The target is a protein with a DRBM domain, a fold known for binding double-stranded RNA, and the sequence here may be only part of it. The site pairs a strand, whose backbone offers hydrogen bonds, with a helix carrying aromatic and charged side chains.

Target sequence: MSESCGTAKTSSTQPQTEKGMKKGTARSNLYEICGANHWKTPIFECCKVEGPSHKRMFTFKVIIEIEASRNTIECYGAPRPKKKEAADDAAEGALFYLKHIGCAVKNQ

The binder is a nanobody, with this starting sequence: QVQLVESGGGSVQAGGSLRLSCAASGKTFSISTYGWFRQAPGKEREGVAALRTSDGNTYYADSVKGRFTVSLDNAKNTVYLQMNSLKPEDTALYYCAAVTVRITSSGTPVLYPYWGQGTQVTVSA

Structure prediction before any mutation:
């Protein structure tokens, strides 16, 4: 049966390099783009948990406020067996959209 | 509600050409952007080319500019990737992608990306 999961991700088990993300992931690239353009930090939310307990699938969305105004977009990712993968999937879709509409990538 | 099926992959020697096809089905009227991505073993998936359906505007990664061309046949809902002057570094699993957009009652764009299963391209020296 479906179950809800947390929207804010935090890691407290080990010293982390700010959020526990690997460099080069879609999430890290999205954070960099938002920072470089002075947009708010993207918000990742787990939207759905489905499947039997030994084959859980997670769906994330990312919410991006593109400018200081009310220009918000939401991007859903595909279901993935791990939360980090599901969050990266949503981030990859958002990056695809942002790059195509001409939002500059200042950090590269 | 969108399904994508790639074809046209295969093996070719360096300097050769291949054309990939991606047939879209389902609610294709809502597709705002088609894209091609690739993933080599042990590497992150990277964007290669994209095409916006509203005006045909295209984007290419620097590594493929001048060699690859993306195009769309609207009548067949099929996007193509023409790959010329192939290099061993182009070896990867190539994925078709599409983004649909829906606008909420509050005016917020909501994006739904869809991915194909991938087609293998292998370029030998």
């Amino acid at each position: 049966m479906s179950e809800s999961c947390g929207t804010a991700k935090t890691s407290s088990t080990q010293p982390q390099t700010e959020k526990g993300m690997k460099k080069g992931t879609a999430r890290s690239n999205l954070y960099e783009i938002c920072g470089a353009n002075h947009w708010k930090t993207p918000i990742f939310e787990c939207c759905k948990v489905e499947g039997p307990s030994h084959k859980r699938m997670f769906t994330f969305k990312v919410i991006i406020e593109i400018e200081a105004s009310r220009n918000t977009i939401e991007c859903y990712g595909a279901p993935r067996p791990k939360k980090k993968e599901a969050a990266d999937d949503a981030a990859e879709g958002a990056l695809f959209y942002l790059k195509h509409i001409g939002c500059a990538v200042k950090n590269q | 509600q969108v399904q994508l099926v790639e074809s046209g992959g295969g093996s070719v020697q360096a300097g050769g050409s291949l054309r990939l096809s991606c047939a879209a089905s389902g609610k294709t009227f809502s597709i705002s952007t088609y894209g091609w991505f690739r993933q080599a073993p042990g590497k992150e998936r990277e964007g290669v080319a994209a095409l916006r359906t509203s005006d045909g505007n295209t984007y290419y990664a620097d590594s493929v500019k001048g060699r690859f061309t993306v195009s769309l046949d609207n009548a067949k809902n099929t996007v193509y990737l023409q790959m010329n002057s192939l290099k061993p570094e182009d070896t990867a699993l190539y994925y078709c992608a599409a983004v649909t957009v829906r606008i909420t009652s509050s005016g917020t764009p909501v994006l739904y990306p869809y991915w194909g299963q991938g087609t293998q391209v292998t370029v030998s020296a």

Numbering is sequential along each chain, not by an antibody scheme. The target's strand spans N71 to Y76, and its helical surface D89 to I101. All structures and binding effects here are computational predictions, with no experimental measurements behind them. Each variant makes one swap in the template, the best design so far.

## Binder position 51

L to H at position 51 changes a CDR2 residue with no steady target contact. Should this variant bind worse than the template?

Result: No, it is predicted to bind about the same. H51 makes no steady contact either, which probably explains the indifference. The template keeps L51.

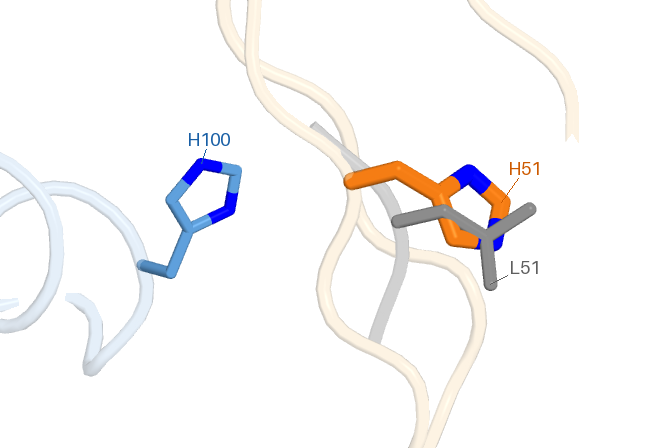
L to H at position 51 near target H100, with the old side chain gray, the new one orange and target residues blue. The close-ups each come from a single predicted structure, whose polar contacts are dashed; the text goes by what most predictions agree on, which may be fewer bonds.

## Binder position 110

In CDR3, V110 rests against target E74 and Y76. Does V to L at position 110 make a stronger binder?

Result: No, it is predicted to be far weaker, and V110 stays. The variant has no reliable pose, so contacts cannot explain the loss. Valine branches close to the backbone and favors an extended chain, which may matter beside the target's strand.

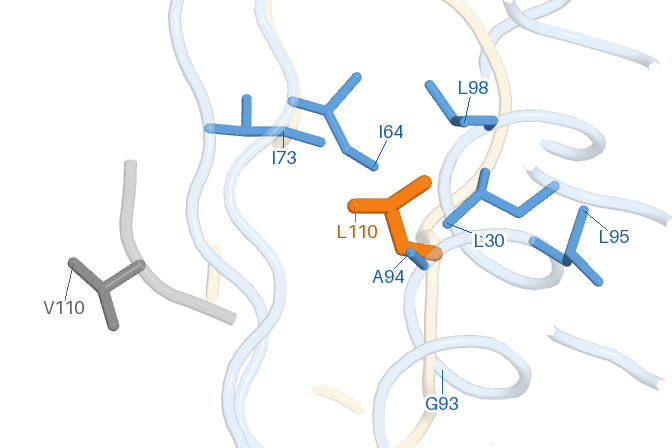
V to L at position 110, laid onto the template's pose, with target residues including I73, G93 and L98.

## Binder position 33

T33, in CDR1, touches target F96. What is the effect of T to H at position 33?

Result: Neutral, by prediction. H33 meets target Y97 and I101 instead of F96, apparently an even trade. The template keeps T33.

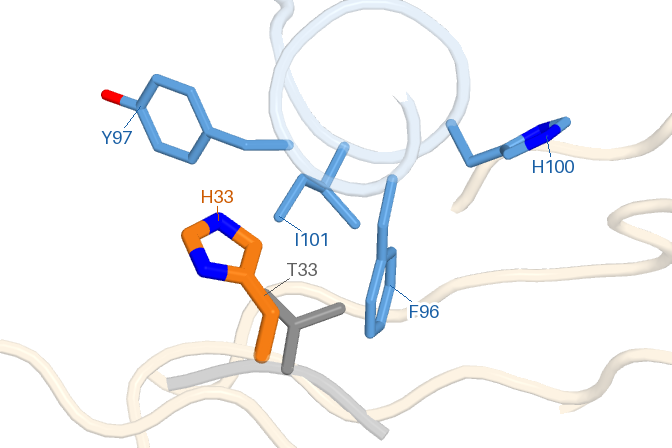
T to H at position 33, with target F96, Y97, H100 and I101.

## Binder position 109

P109, in CDR3, lies against target I73 and forms a backbone hydrogen bond with E74. Should P to Y at position 109 weaken binding?

Result: No, predicted binding is far better, and this variant becomes the template. Y109 keeps those contacts and adds a backbone hydrogen bond with target T72. Proline has no backbone NH to donate, so replacing it probably lets CDR3 pair further along the strand.

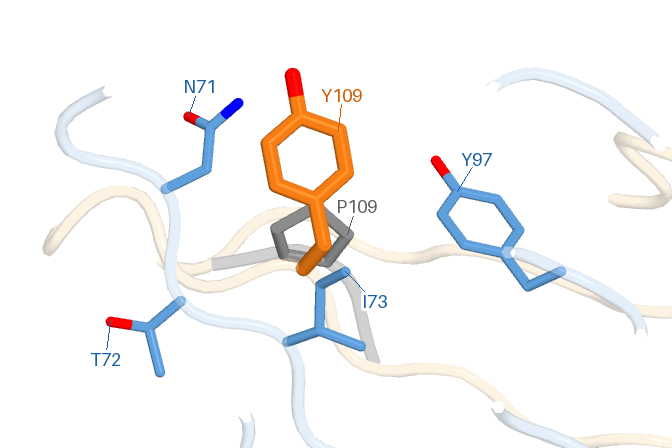
P to Y at position 109, with target N71, T72, I73 and Y97.

## Binder position 35

G35, in CDR1, only grazes target F96. Does G to W at position 35 give a stronger binder?

Result: No, a weaker one is predicted, so G35 stays. W35 reaches target H100, but the pose shifts: binder T33 and A97 lose target F96, and binder P113 loses C75. The large ring probably lacks room.

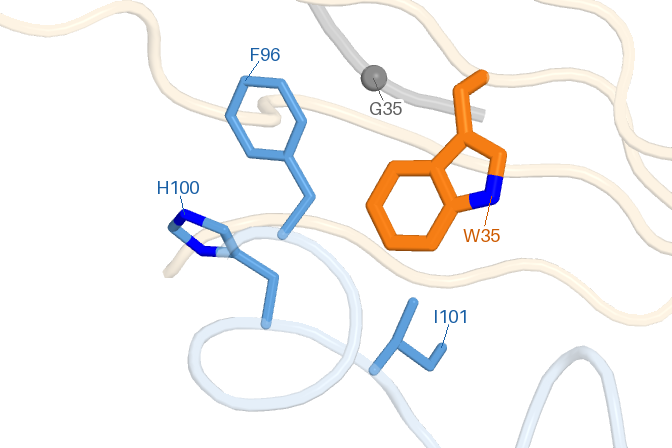
G to W at position 35, with target F96, H100 and I101.

## Binder position 112

Y112, in CDR3, leans on target Y76. What does Y to E at position 112 do to binding?

Result: The predicted effect is negative, and Y112 stays. E112 has no steady target contact. A smaller, charged side chain is probably a poor substitute for one aromatic ring meeting another.

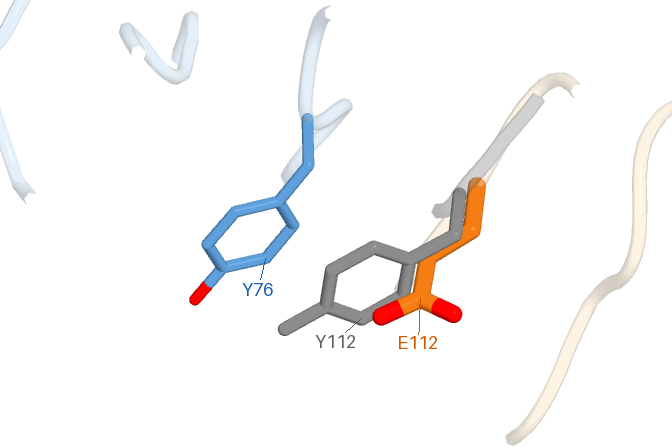
Y to E at position 112, with target Y76.

## Binder position 35 again

G to E at position 35 puts an acid where glycine skims target F96. Should this variant bind worse than the template?

Result: Yes, it is predicted to be worse, and G35 stays. E35 touches target F96, forms a salt bridge with K99, and both touches and hydrogen bonds to H100. Binder R52 also gains a hydrogen bond to H100's backbone. These gains do not explain the loss, though crowding or partial burial of the charge might.

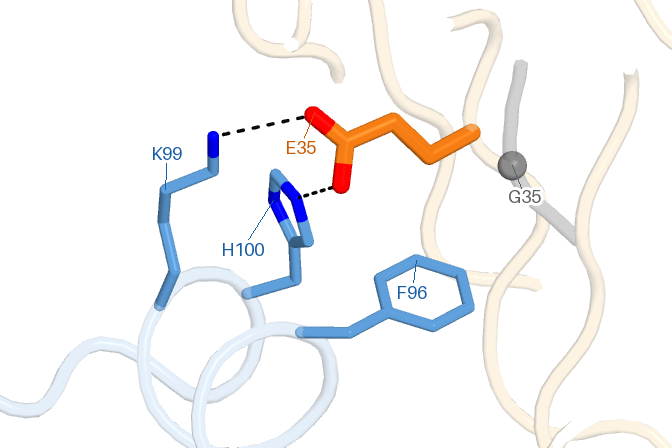
G to E at position 35, with target F96, K99 and H100.

## Binder position 108

T108, in CDR3, sits against target T72 and E74. Is the variant with T to Y at position 108 a stronger binder?

Result: No, it is modelled as weaker, so T108 stays. Y108 touches the same residues, leaving no obvious cause in the contacts. Compact, branched threonine may simply fit this stretch better.

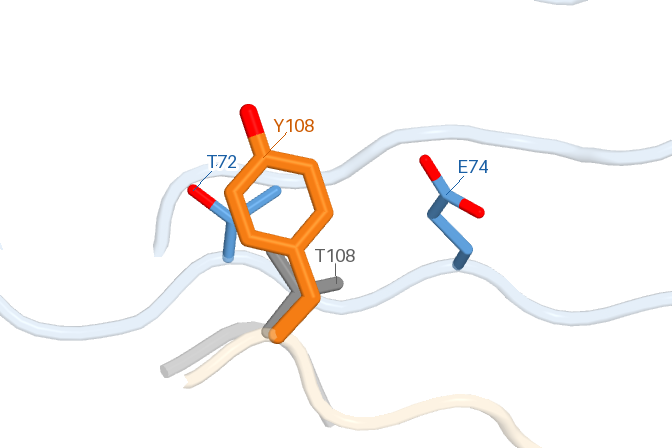
T to Y at position 108, with target T72 and E74.

## Binder position 111

L111, in CDR3, nestles against target I73, C75 and Y97, while its backbone hydrogen bonds with E74 and Y76. What is the effect of L to F at position 111?

Result: Strongly negative in the prediction, and L111 stays. No dependable pose emerges from which to read contacts. Leucine spans strand and helix here, and a rigid, larger ring may not fit between them.

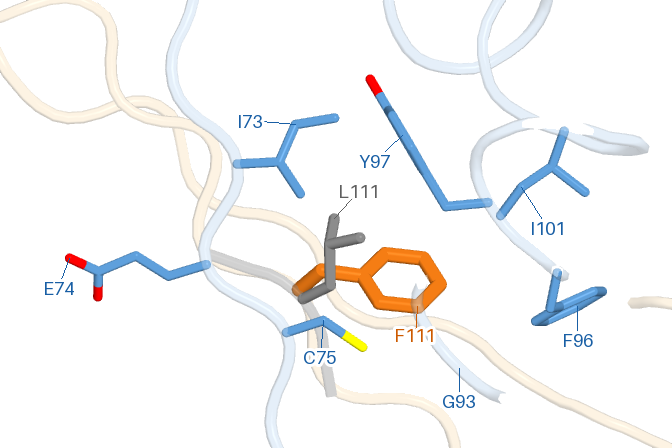
L to F at position 111, with target residues including I73, C75, F96 and Y97.

## Binder position 113

P113, in CDR3, touches target C75 and G93. Should P to I at position 113 make binding worse?

Result: No, it is expected to bind better, and this variant becomes the template. I113 touches target G77 and G93 and forms a backbone hydrogen bond with Y76. As at position 109, freeing a backbone NH probably extends the strand pairing.

Other changes may contribute. Binder R45 gains a salt bridge with target D89, binder F37 reaches E92, and binder A50 reaches F96 as binder A97 loses it.

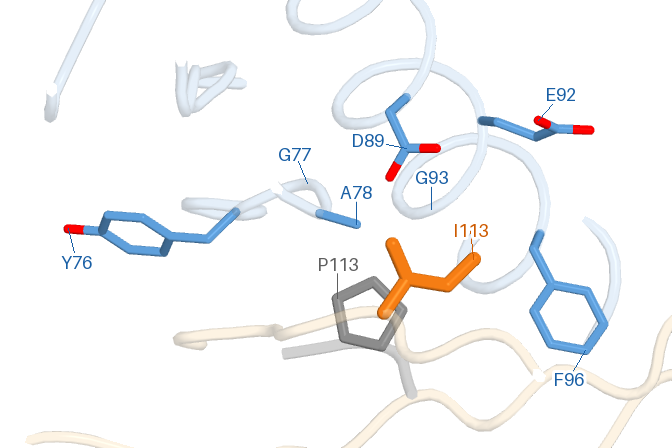
P to I at position 113, with target residues including Y76, G77 and G93.

## Binder position 112 again

With I113 beside it, Y112 still leans on target Y76. Does Y to E at position 112 strengthen binding in this setting?

Result: No, predicted binding is again weaker, and Y112 stays. This time E112 does touch Y76, suggesting that contact alone is not enough and tyrosine's broad ring matters.

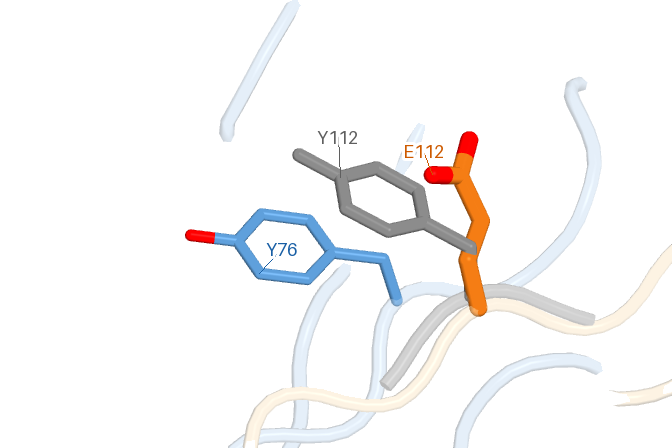
Y to E at position 112, with target Y76.

## Binder position 109 again

Y109 now touches target N71 and I73, with backbone hydrogen bonds to T72 and E74. What is the effect of Y to E at position 109?

Result: Neutral, as modelled, so Y109 stays. E109 keeps the backbone bonds, while its side chain touches and hydrogen bonds to target Y97 instead. That such different residues fare alike suggests the earlier gain comes mainly from the backbone.

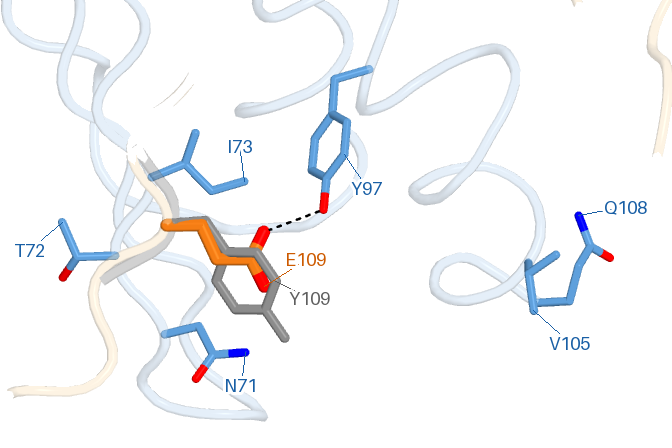
Y to E at position 109, with target residues including N71, T72, I73 and Y97.

## Binder position 108 again

T to E at position 108 replaces the threonine resting on target T72 and E74. Should the variant bind worse?

Result: Yes, it is predicted to fall below the template, and T108 stays. E108 puts a negative charge close to target E74, although binder R52 gains contact with H100. Repulsion is plausible, but uncharged tyrosine also loses here, so threonine's shape probably counts too.

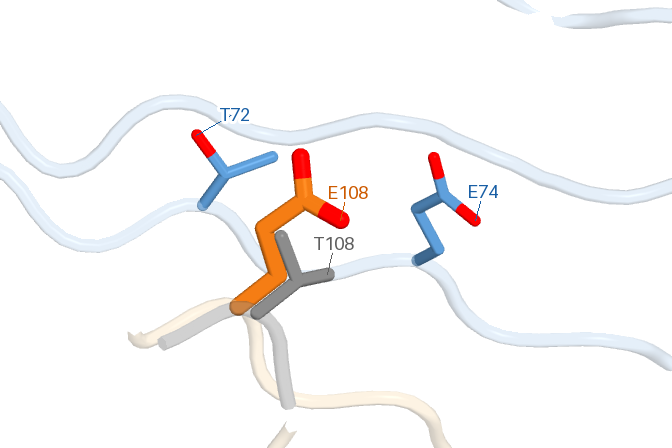
T to E at position 108, with target T72 and E74.

## Binder position 52

R52, in CDR2, touches target I101 and hydrogen bonds to the backbone of H100. Does R to I at position 52 make a stronger binder?

Result: No, it is predicted to bind about as well, and R52 stays. I52 lies against H100 and I101, so nonpolar contact may offset the missing hydrogen bond.

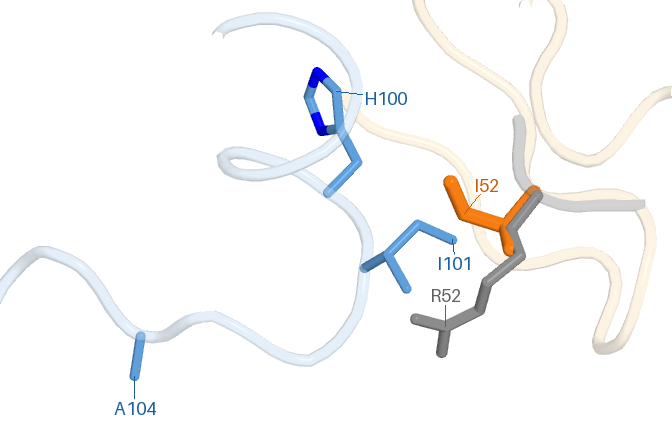
R to I at position 52, with target H100, I101 and A104.

## A ring at binder position 33

T33 still touches target F96. What is the effect of T to Y at position 33?

Result: The computed effect is neutral, and T33 stays. Y33 reaches target F96, Y97 and H100. Elsewhere, binder E44 gains target T25, while binder R52 loses I101. The gains and the loss may roughly cancel.

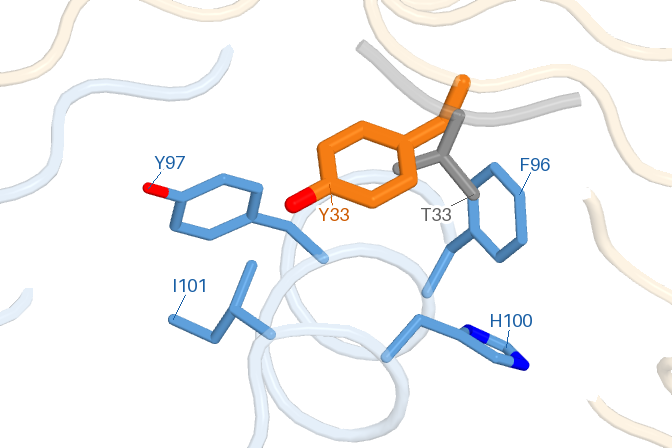
T to Y at position 33, with target F96, Y97, H100 and I101.

## Leucine at binder position 33

T to L at position 33 replaces that same small, polar neighbor of target F96. Should this variant bind worse than the template?

Result: No, it is predicted to bind better and becomes the template. L33 touches target F96, H100 and I101. Binder Y59 gains contact and a hydrogen bond with target K99, while binder F37 loses E92. Flexible, nonpolar leucine probably fits this largely hydrophobic patch better than threonine or the histidine and tyrosine rings.

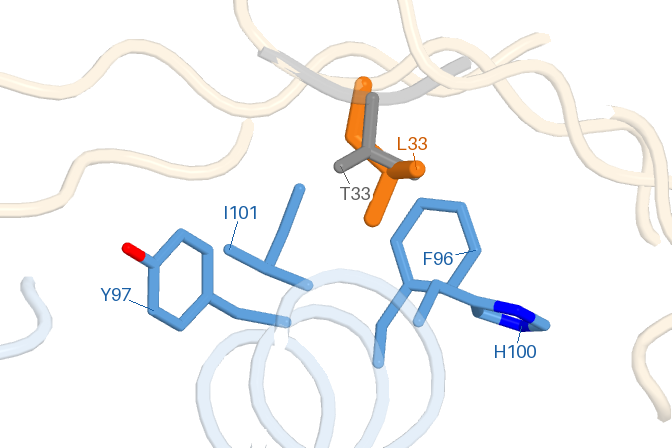
T to L at position 33, with target F96, Y97, H100 and I101.

## Arginine at binder position 35

G35 remains in slight contact with target F96. Does G to R at position 35 give a stronger binder?

Result: No, a far weaker one is predicted, and G35 stays. R35 touches F96 but brings positive charge near target K99. Binder Y59 loses its hold on K99, and binder R45 loses its salt bridge with D89. Since tryptophan and glutamate also lose, limited room is the likely common cause, with repulsion adding to it here.

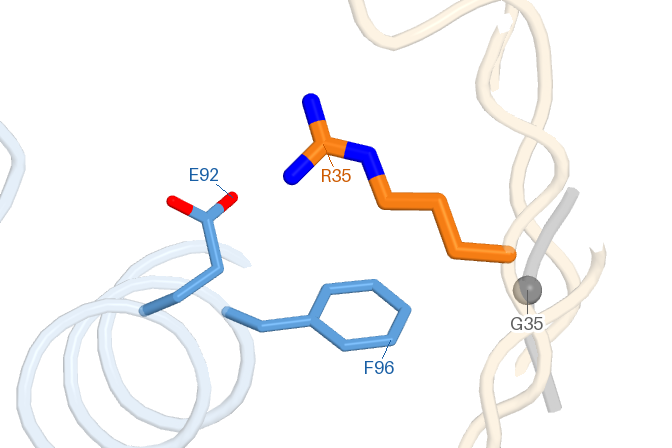
G to R at position 35, with target E92 and F96.

## What this target wants

The best design carries P to Y at position 109, P to I at position 113 and T to L at position 33. It is predicted to bind far better than the start, with a confidently modelled interface.

Final sequence: QVQLVESGGGSVQAGGSLRLSCAASGKTFSISLYGWFRQAPGKEREGVAALRTSDGNTYYADSVKGRFTVSLDNAKNTVYLQMNSLKPEDTALYYCAAVTVRITSSGTYVLYIYWGQGTQVTVSA

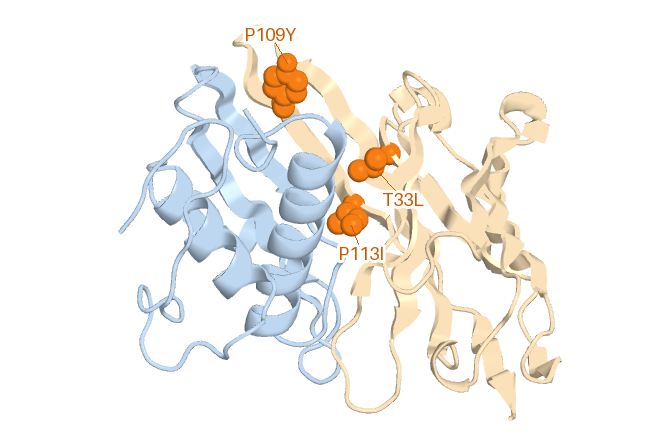
The whole final complex, with the target pale blue, the binder pale orange and side chains that differ from the start as orange spheres.

Along the strand, the predictions favor a CDR3 whose backbone pairs with target T72, E74 and Y76 through binder positions 109, 111 and 113. Avoid proline at 109 and 113: tyrosine or glutamate serves at 109, and isoleucine at 113. Between and beside these, the predictions favor compact, branched T108 and V110, leucine at 111, and aromatic Y112 against target Y76. Avoid acids at 108 and 112, and extra bulk at 108, 110 and 111, where even conservative swaps can be costly.

On the helix, the predictions favor nonpolar cover for target F96, with leucine at binder position 33 and no side chain at 35, where tryptophan and either charge all do worse. Binder F37, A50 and V99 also surround F96, while binder R45 pairs with target D89 and E92, and binder Y59 with K99. These supporting positions are untested by swaps. Positions 51 and 52 each tolerate the one replacement tried.